# Side-chain edits in a minibinder against a bacterial HD/PDEase domain protein

The target was a bacterial HD/PDEase domain-containing protein, and the sequence used may represent a single domain of it. The site was a largely helical surface that mixed hydrophobic side chains with polar and charged ones.

Target sequence: MATATSDTADTLFAIIDAQGGREYGTEPVTQLQHALQCASLAEQAGAQPALIVACLLHDIGHLIDPDANKARARGEDARHEAQAERYLKQWFGPDVIQPARLHVDAKRYLCATDVGYYDSLSPASKHSLEMQGGPFDREDEQEFIALPYARDAVMLRRWDDMAKLPDAVTPPLSHFRHYIDAVKLR

Starting minibinder, 88 residues: HPTRPELEEMLKVAIVDEKEAGEIYFPALQHYLMLGDRVDEAEAAGDTGPDAQETKARAAEAKKYSDATRKNFASAMVEKERLKELLA

This is the structural model for those sequences.
């Protein structure tokens, strides 16, 4: 049996190192910069280790598929989310997986519940919101926030929105190894 | 005791090795994940027929291969990072 602690973080870092230099959508940052900024914001806010790891890894589905941008254009994003969940489930529980899974819907929740949030969205985020069905209605927002880890997903979403700064200073990827080691199920 | 130019050459090789290991790993991973999608679809439909069982067996084999290539890829990254630290 391989040494699970070393192999898990090494694998994830190898993926991020190999693929993280790609542009994050139309934003002025790389996938690696975005992931590090999101995880750093969670750490600075005093988030639990599992949420910090969720922030670091929330976009891993785009990194494990080299053709993710073409798949997005064909409307196959749900497949990438399911594949990312399957990939991460080998090491992590719902405390990591659910915030990442729900953070897309957290945008619809925040548009319904936080005044001004919609106006703060980038044009790309407004477009994807419309494709997702727009802001939640009152029933859907109440159902969403009642889900396990939904409040963590809302916080992840806020940090995700902020993690677009080309000049931000963050710790390196190796800084987050101990969080991964602490929360993985082995 | 490698010299600095020797370490720099070793790092160039390690970068290529990591890239080549990734070129093997990512397709193996995608194959496993696609078979996993088919297994999930069959389970959601309640399908226990021979095609569903064969897909499940193929997914298990794809996982074994994906895991072996994953270990090679991770090891190549670790060696690259070791050399970068020695040159820092």
């Amino acid at each position: 049996m391989a040494t699970a602690t070393s192999d898990t973080a090494d694998t994830l870092f190898a993926i991020i190192d190999a693929q993280g230099g790609r542009e994050y959508g139309t934003e002025p940052v790389t996938q690696l910069q975005h992931a590090l900024q999101c995880a750093s914001l969670a750490e600075q806010a005093g988030a639990q280790p599992a949420l910090i790891v969720a922030c670091l890894l929330h976009d891993i589905g785009h990194l494990i598929d080299p053709d993710a941008n073409k798949a997005r254009a064909r409307g196959e994003d749900a497949r990438h989310e399911a594949q990312a969940e399957r990939y991460l489930k080998q090491w992590f529980g719902p405390d990591v997986i659910q915030p990442a899974r729900l953070h897309v819907d957290a945008k619809r929740y925040l548009c319904a519940t936080d005044v001004g949030y919609y106006d703060s969205l980038s044009p790309a985020s407004k477009h994807s919101l419309e494709m997702q069905g727009g802001p939640f209605d009152r029933e859907d927002e109440q159902e969403f926030i009642a889900l396990p880890y939904a409040r963590d997903a809302v916080m992840l979403r806020r940090w995700d929105d902020m993690a677009k700064l080309p000049d931000a200073v963050t710790p390196p990827l190796s800084h987050f190894r101990h969080y991964i080691d602490a929360v993985k199920l082995r | 005791h490698p010299t600095r130019p020797e370490l720099e050459e070793m790092l160039k090789v390690a970068i290529v090795d990591e890239k080549e290991a990734g070129e093997i790993y990512f397709p193996a991973l995608q194959h496993y994940l696609m078979l996993g999608d088919r297994v999930d679809e069959a389970e959601a439909a309640g399908d226990t027929g021979p095609d569903a069982q064969e897909t499940k067996a193929r997914a298990a084999e794809a996982k074994k291969y994906s895991d072996a290539t994953r270990k090679n890829f991770a090891s190549a990254m670790v060696e690259k990072e070791r050399l970068k630290e020695l040159l820092a």

On the target, the site comprised a helical stretch from Asp7 to Gln19, a short segment from Leu63 to Pro66, and helical residues from Arg79 to Trp91. Helix 1 of the binder faced mainly Ile15, Ile64, Gln83, Arg86 and Tyr87, while helix 2 lay along the target from Asp10 to Ala18. Nothing was tested experimentally; all structures and effects on binding were computed predictions. Each design carried one binder edit, made on the running best and compared with it.

## 1. Leu33Val

Leu33Val, in helix 1, gave a large predicted loss in binding relative to the starting design. The leucine had rested against target Gln83 and Arg86, and with valine the binder could not be placed reliably. Valine is shorter and less favorable in a helix, and either property may have contributed.

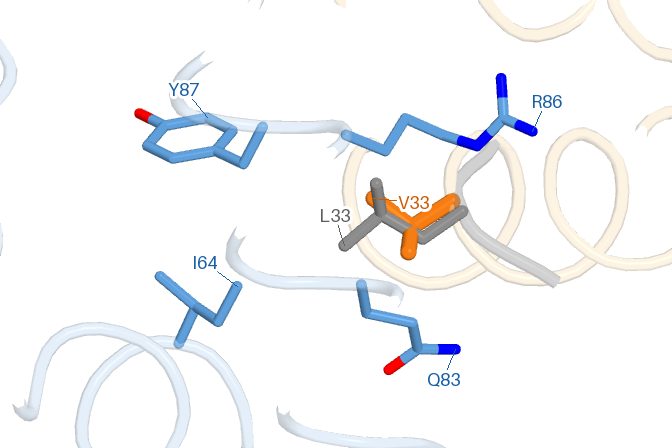
Leu33Val laid onto the earlier pose, with the old side chain in gray, the new one in orange, and target Ile64, Gln83, Arg86 and Tyr87 in blue. Dashes in these pictures mark polar contacts in a single prediction; the discussion ignores those that don't recur across predictions.

## 2. Leu33Lys

Predicted binding was also much weaker with Leu33Lys, and no dependable pose emerged. Lysine has the reach that valine lacks, but it would bring a positive charge toward target Arg86. Together, the two edits suggested a need for both length and nonpolar character.

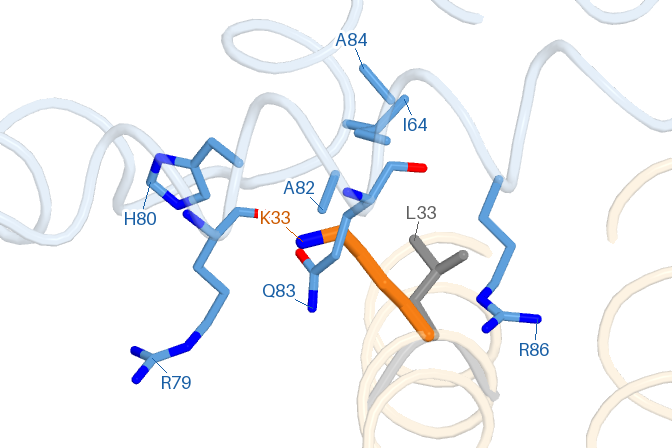
Leu33Lys superimposed on the earlier pose, near target Ile64, Arg79, Gln83 and Arg86.

## 3. Leu29Tyr

The helix 1 edit Leu29Tyr was predicted to destabilize the complex severely. Leu29 had nestled against target Ile64 and Tyr87, whereas the tyrosine design had no well-defined placement. A larger, rigid ring with a polar tip probably fitted this hydrophobic spot poorly.

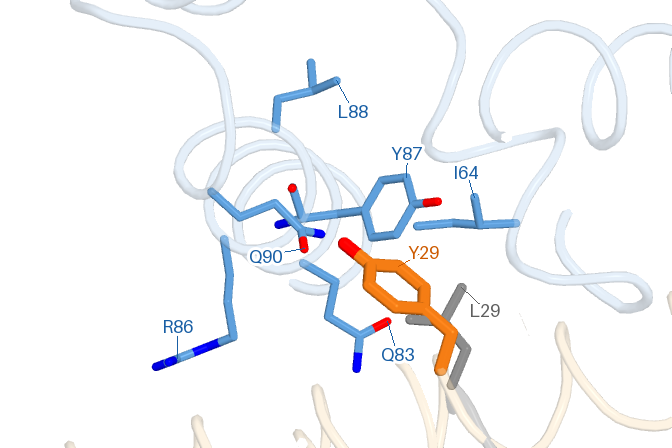
Leu29Tyr overlaid on the earlier pose, among target residues including Ile64 and Tyr87.

## 4. Met34Asn

Met34Asn, also in helix 1, produced a predicted gain and was carried forward in a new running best. Methionine had only grazed target Gln83. Asparagine formed a hydrogen bond with it, and binder Asp37 gained packing against the same glutamine. A short amide, able to donate and accept hydrogen bonds, plausibly suited this polar partner.

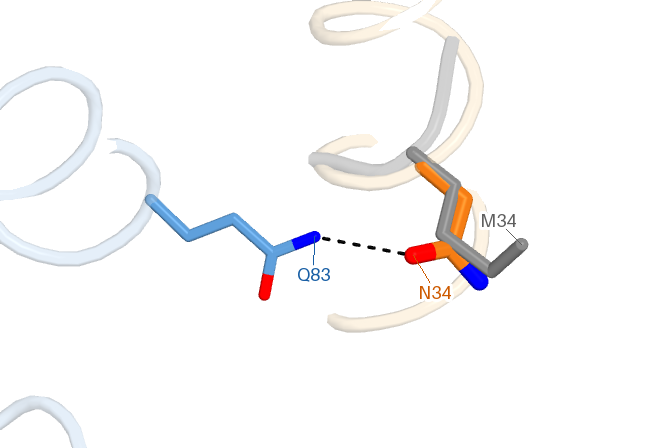
Met34Asn beside target Gln83.

## 5. Phe73Val

In helix 2, Phe73Val made predicted binding far weaker. In the running best, the phenyl ring had covered target Ala14 and Ile15; without it, the binder's position became uncertain. Valine kept the hydrophobic character but was probably too small to span this patch.

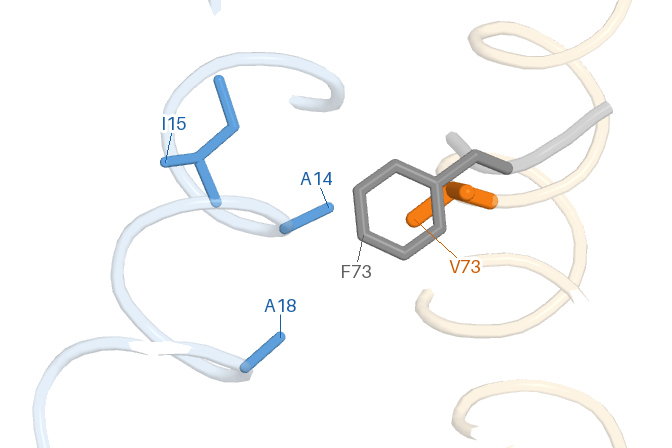
Phe73Val opposite target Ala14, Ile15 and Ala18.

## 6. Tyr25Ile

A large predicted loss followed Tyr25Ile in helix 1. The tyrosine had both packed against target Ile15 and hydrogen-bonded to target Tyr87. Isoleucine offers neither the ring nor the hydroxyl, and no reliable complex was obtained. The edit did not separate the value of these two features.

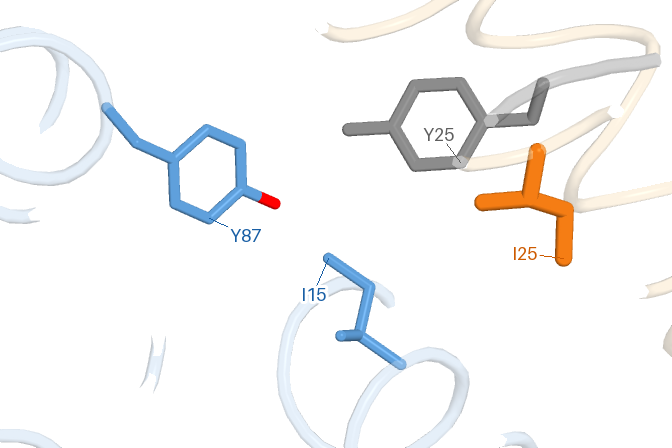
Tyr25Ile with target Ile15 and Tyr87.

## 7. Asp40Glu

Asp40Glu, in helix 1, was predicted to stabilize the complex, and it joined Asn34 in the running best. Glutamate preserved the aspartate's salt bridge to target Arg86 and also packed against that arginine, presumably helped by its extra methylene group.

Neighboring contacts shifted as well. Binder Asp37 gained a salt bridge to Arg86 and packing against target Arg79. A backbone hydrogen bond to Arg86 passed from binder Gly36 to Leu33, and binder Tyr32 lost its contact with the arginine. The benefit may have reflected this whole rearrangement.

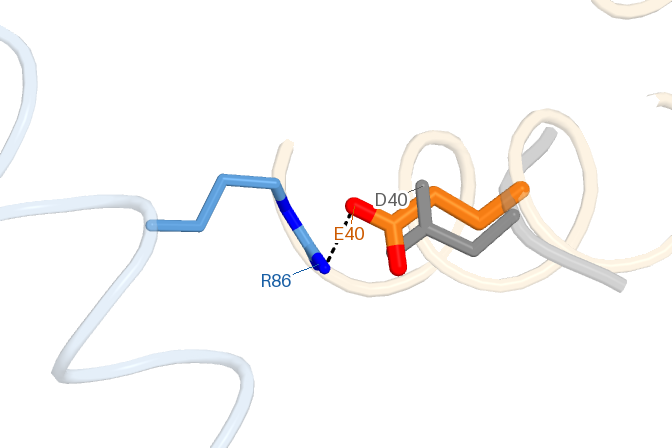
Asp40Glu next to target Arg86.

## 8. Gln30Tyr

With Gln30Tyr in helix 1, predicted binding weakened sharply. In the running best, Gln30 had lain against target Asp65 and hydrogen-bonded to target Gln83. The tyrosine design lacked a trustworthy pose, perhaps because a bulky ring could not reproduce the geometry of a flexible amide side chain.

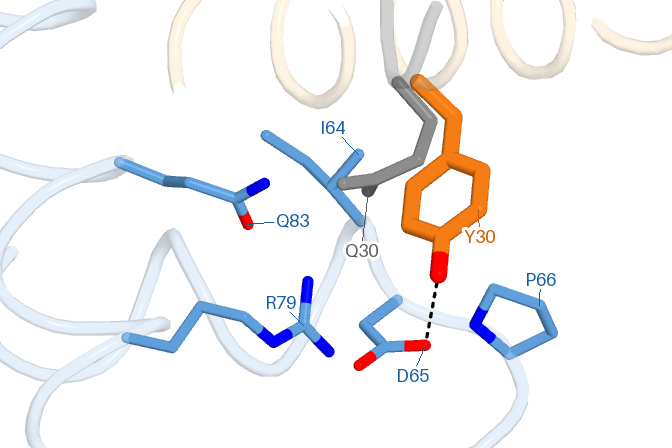
Gln30Tyr amid target Ile64, Asp65, Pro66, Arg79 and Gln83.

## 9. Met77Arg

Met77Arg, in helix 2, resulted in a predicted loss. Methionine had touched target Asp10 and Ala14. Arginine lay against target Phe13 and Ala14 and formed a salt bridge with Asp17, but it also approached the like charge of target Arg177. Meanwhile, binder Lys80 lost its own bridge to Asp17, and binder Asp37 its packing on target Arg79. The edit apparently traded one ion pair for another while adding a repulsion, although binder Glu18 no longer sat close to the acidic Asp17.

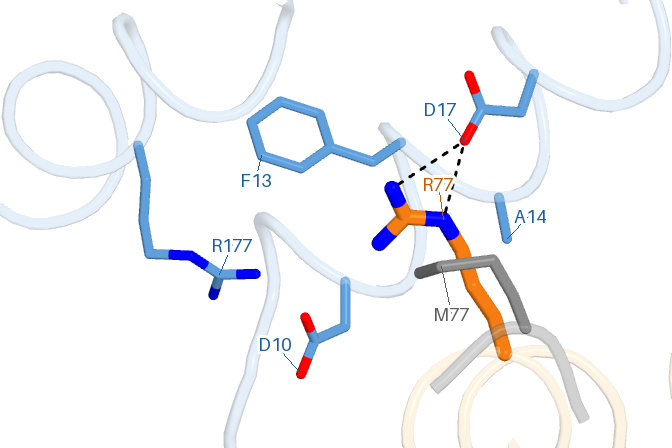
Met77Arg with target Asp10, Phe13, Ala14, Asp17 and Arg177.

## 10. Asp37His

Asp37His was predicted to destabilize the complex greatly. From helix 1, the aspartate had made salt bridges to target Arg79 and Arg86 and a hydrogen bond to target Gln83. Histidine, larger and without a negative charge, was unlikely to sustain this network, and the binding arrangement was left unresolved.

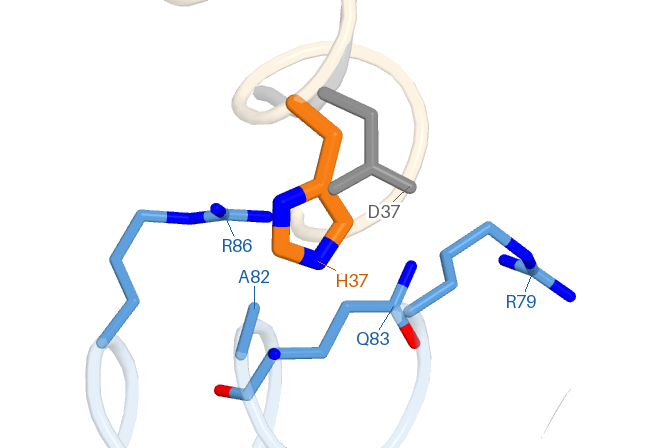
Asp37His placed on the earlier pose, near target Arg79, Ala82, Gln83 and Arg86.

## 11. Leu29Lys

The Leu29Lys design showed much weaker predicted binding. Leucine's contacts with target Ile64 and Tyr87 gave way to an uncertain pose, probably because burying a charge there would be costly. Like the tyrosine edit, this pointed to a preference for a medium-sized, wholly nonpolar side chain.

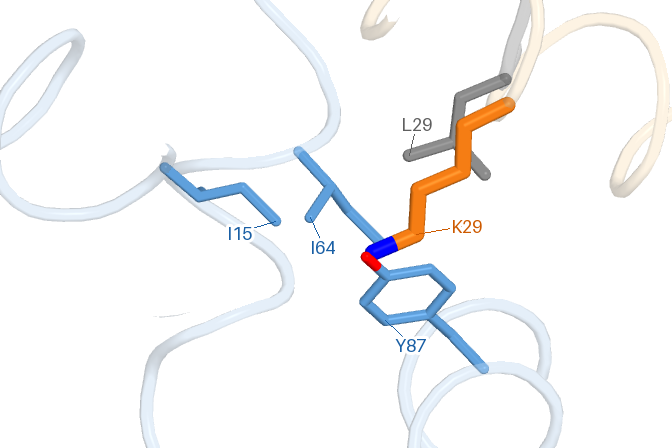
Leu29Lys mapped onto the earlier pose, with target Ile15, Ile64 and Tyr87.

## 12. Glu81Ala

Glu81Ala, in helix 2, caused a large predicted loss, with no reliable placement of the binder. Glu81 had been close to the like charge of target Asp17, so removing its carboxylate might have been expected to help. The contacts did not explain this result.

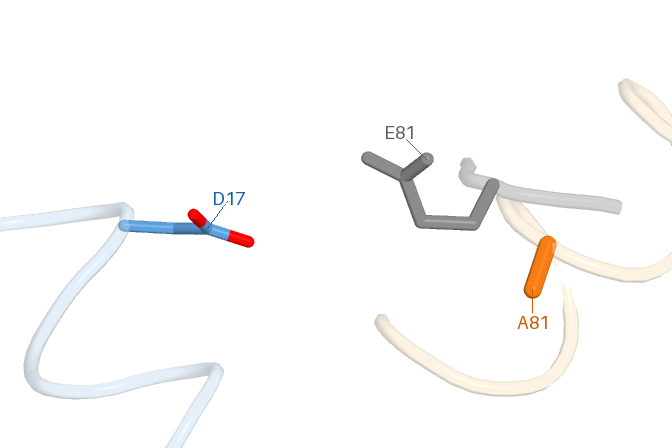
Glu81Ala across from target Asp17.

## 13. Gly36Glu

Predicted binding was weaker after Gly36Glu in helix 1. Glycine had made only marginal contact with target Arg86, and glutamate packed against it without forming a salt bridge. Binder Leu33 lost its backbone hydrogen bond to Arg86, and binder Asp37 its packing against target Gln83. The added side chain may have disturbed an arginine that was already well engaged.

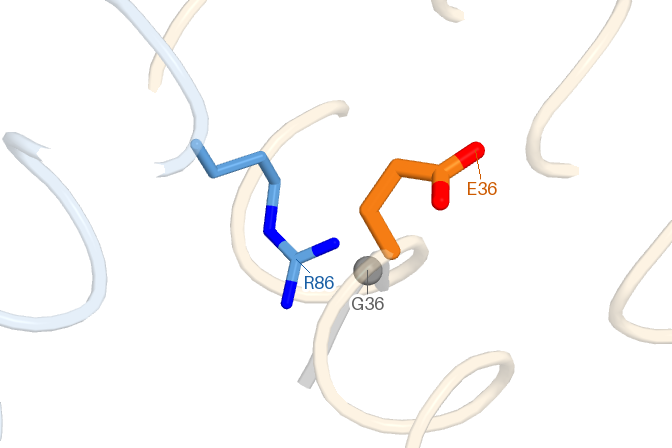
Gly36Glu alongside target Arg86.

## 14. Met77Tyr

Met77Tyr gave a large predicted gain, and the running best now carried Asn34, Glu40 and Tyr77. Where methionine had met target Asp10 and Ala14, tyrosine lay across Phe13, Ala14 and Asp17. Its broad ring probably covered this face of the target helix more fully. Arginine had also reached Phe13, but tyrosine did so without bringing a positive charge or costing binder Lys80 its salt bridge.

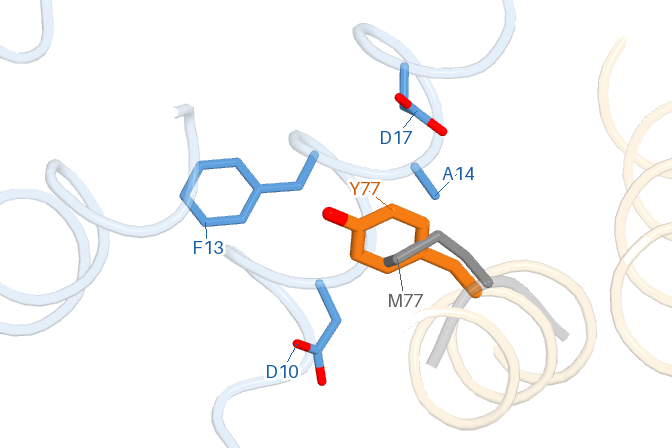
Met77Tyr against target Asp10, Phe13, Ala14 and Asp17.

## 15. Arg70Gln

Arg70Gln, in helix 2, left predicted binding essentially unchanged and was not retained. Both side chains contacted target Thr11 and Trp91. Glutamine hydrogen-bonded to target Tyr87 in place of Thr11, and binder Ala74 gained contact with Thr11. These changes seemed to balance, implying that the positive charge was dispensable.

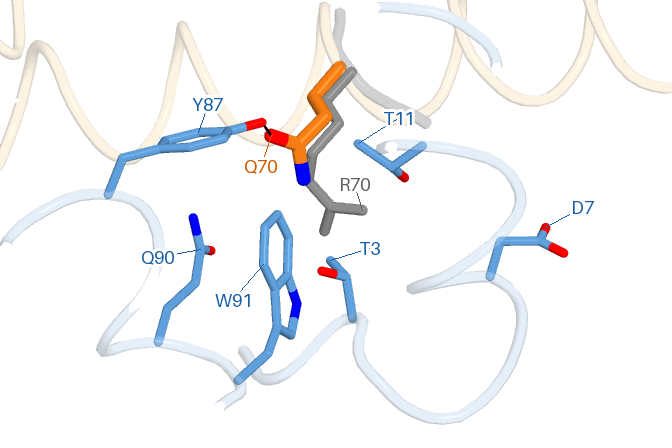
Arg70Gln among target residues including Thr11, Tyr87 and Trp91.

## 16. Asn34Met

The reversion Asn34Met brought no clear predicted gain or loss, so Asn34 stayed. The hydrogen bond to target Gln83 gave way to a glancing contact, while binder Gln30 gained a hydrogen bond to the backbone of target Ile64 and packing against Pro66. These may have compensated. The earlier advantage of asparagine thus appeared to depend on context, as it was not evident with Glu40 and Tyr77 present.

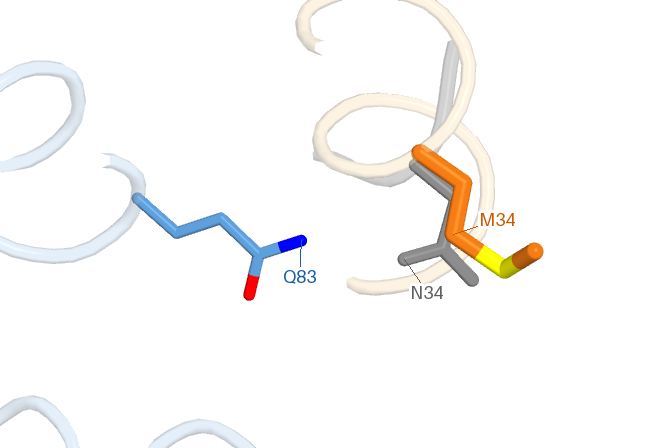
Asn34Met facing target Gln83.

## 17. Tyr77Phe

Predicted stability was about the same with Tyr77Phe, and the running best kept tyrosine. Phenylalanine preserved the packing against target Phe13, Ala14 and Asp17. This suggested that the benefit at position 77 came from the aromatic ring, with little contribution from the hydroxyl.

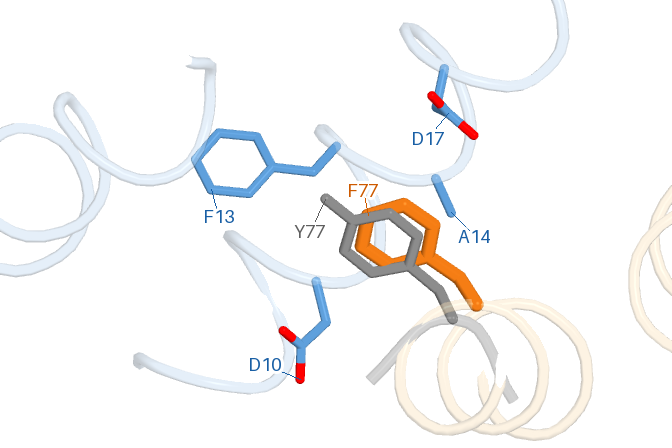
Tyr77Phe with target Asp10, Phe13, Ala14 and Asp17.

## The best design and what the predictions favored

Design 14 was the best overall. It combined Met34Asn, Asp40Glu and Met77Tyr, had a confidently modelled interface, and showed a large predicted gain over the starting design.

Final sequence: HPTRPELEEMLKVAIVDEKEAGEIYFPALQHYLNLGDRVEEAEAAGDTGPDAQETKARAAEAKKYSDATRKNFASAYVEKERLKELLA

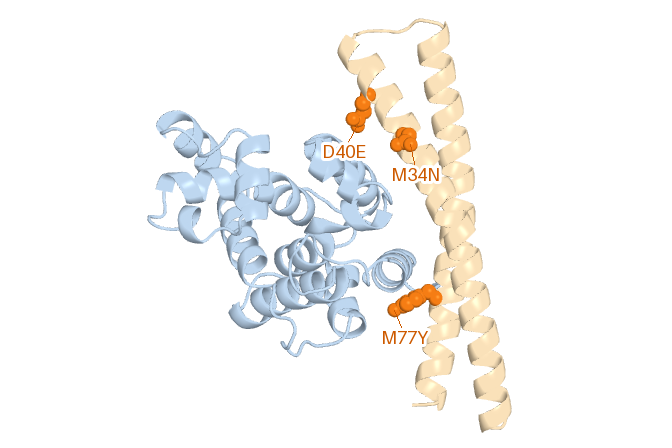
The whole final complex, with the target in pale blue, the binder in pale orange, and the side chains that differ from the start as orange spheres.

The predictions favored a binder with well-fitted hydrophobic side chains on both helices. On helix 1, these were Tyr25 against target Ile15 and Tyr87, Leu29 against target Ile64 and Tyr87, and Leu33 against target Gln83. On helix 2, aromatic rings were preferred: Phe73 over target Ala14, Ile15 and Ala18, and tyrosine or phenylalanine at position 77 over target Phe13, Ala14 and Asp17.

Around target Gln83 and Arg86, the predictions favored acidic partners, with aspartate at binder position 37 and the longer glutamate at 40. Glutamine was preferred to tyrosine at position 30. There was more latitude at position 34, which accepted asparagine or methionine in the final background, and at 70, which accepted arginine or glutamine.

The predictions disfavored beta-branched replacements at binder positions 25, 33 and 73, positive charges at 29, 33 and 77, and rings at 29, 30 and 37. They also argued against adding glutamate at position 36 or trimming Glu81 to alanine, even though nearby target charges made both edits look attractive.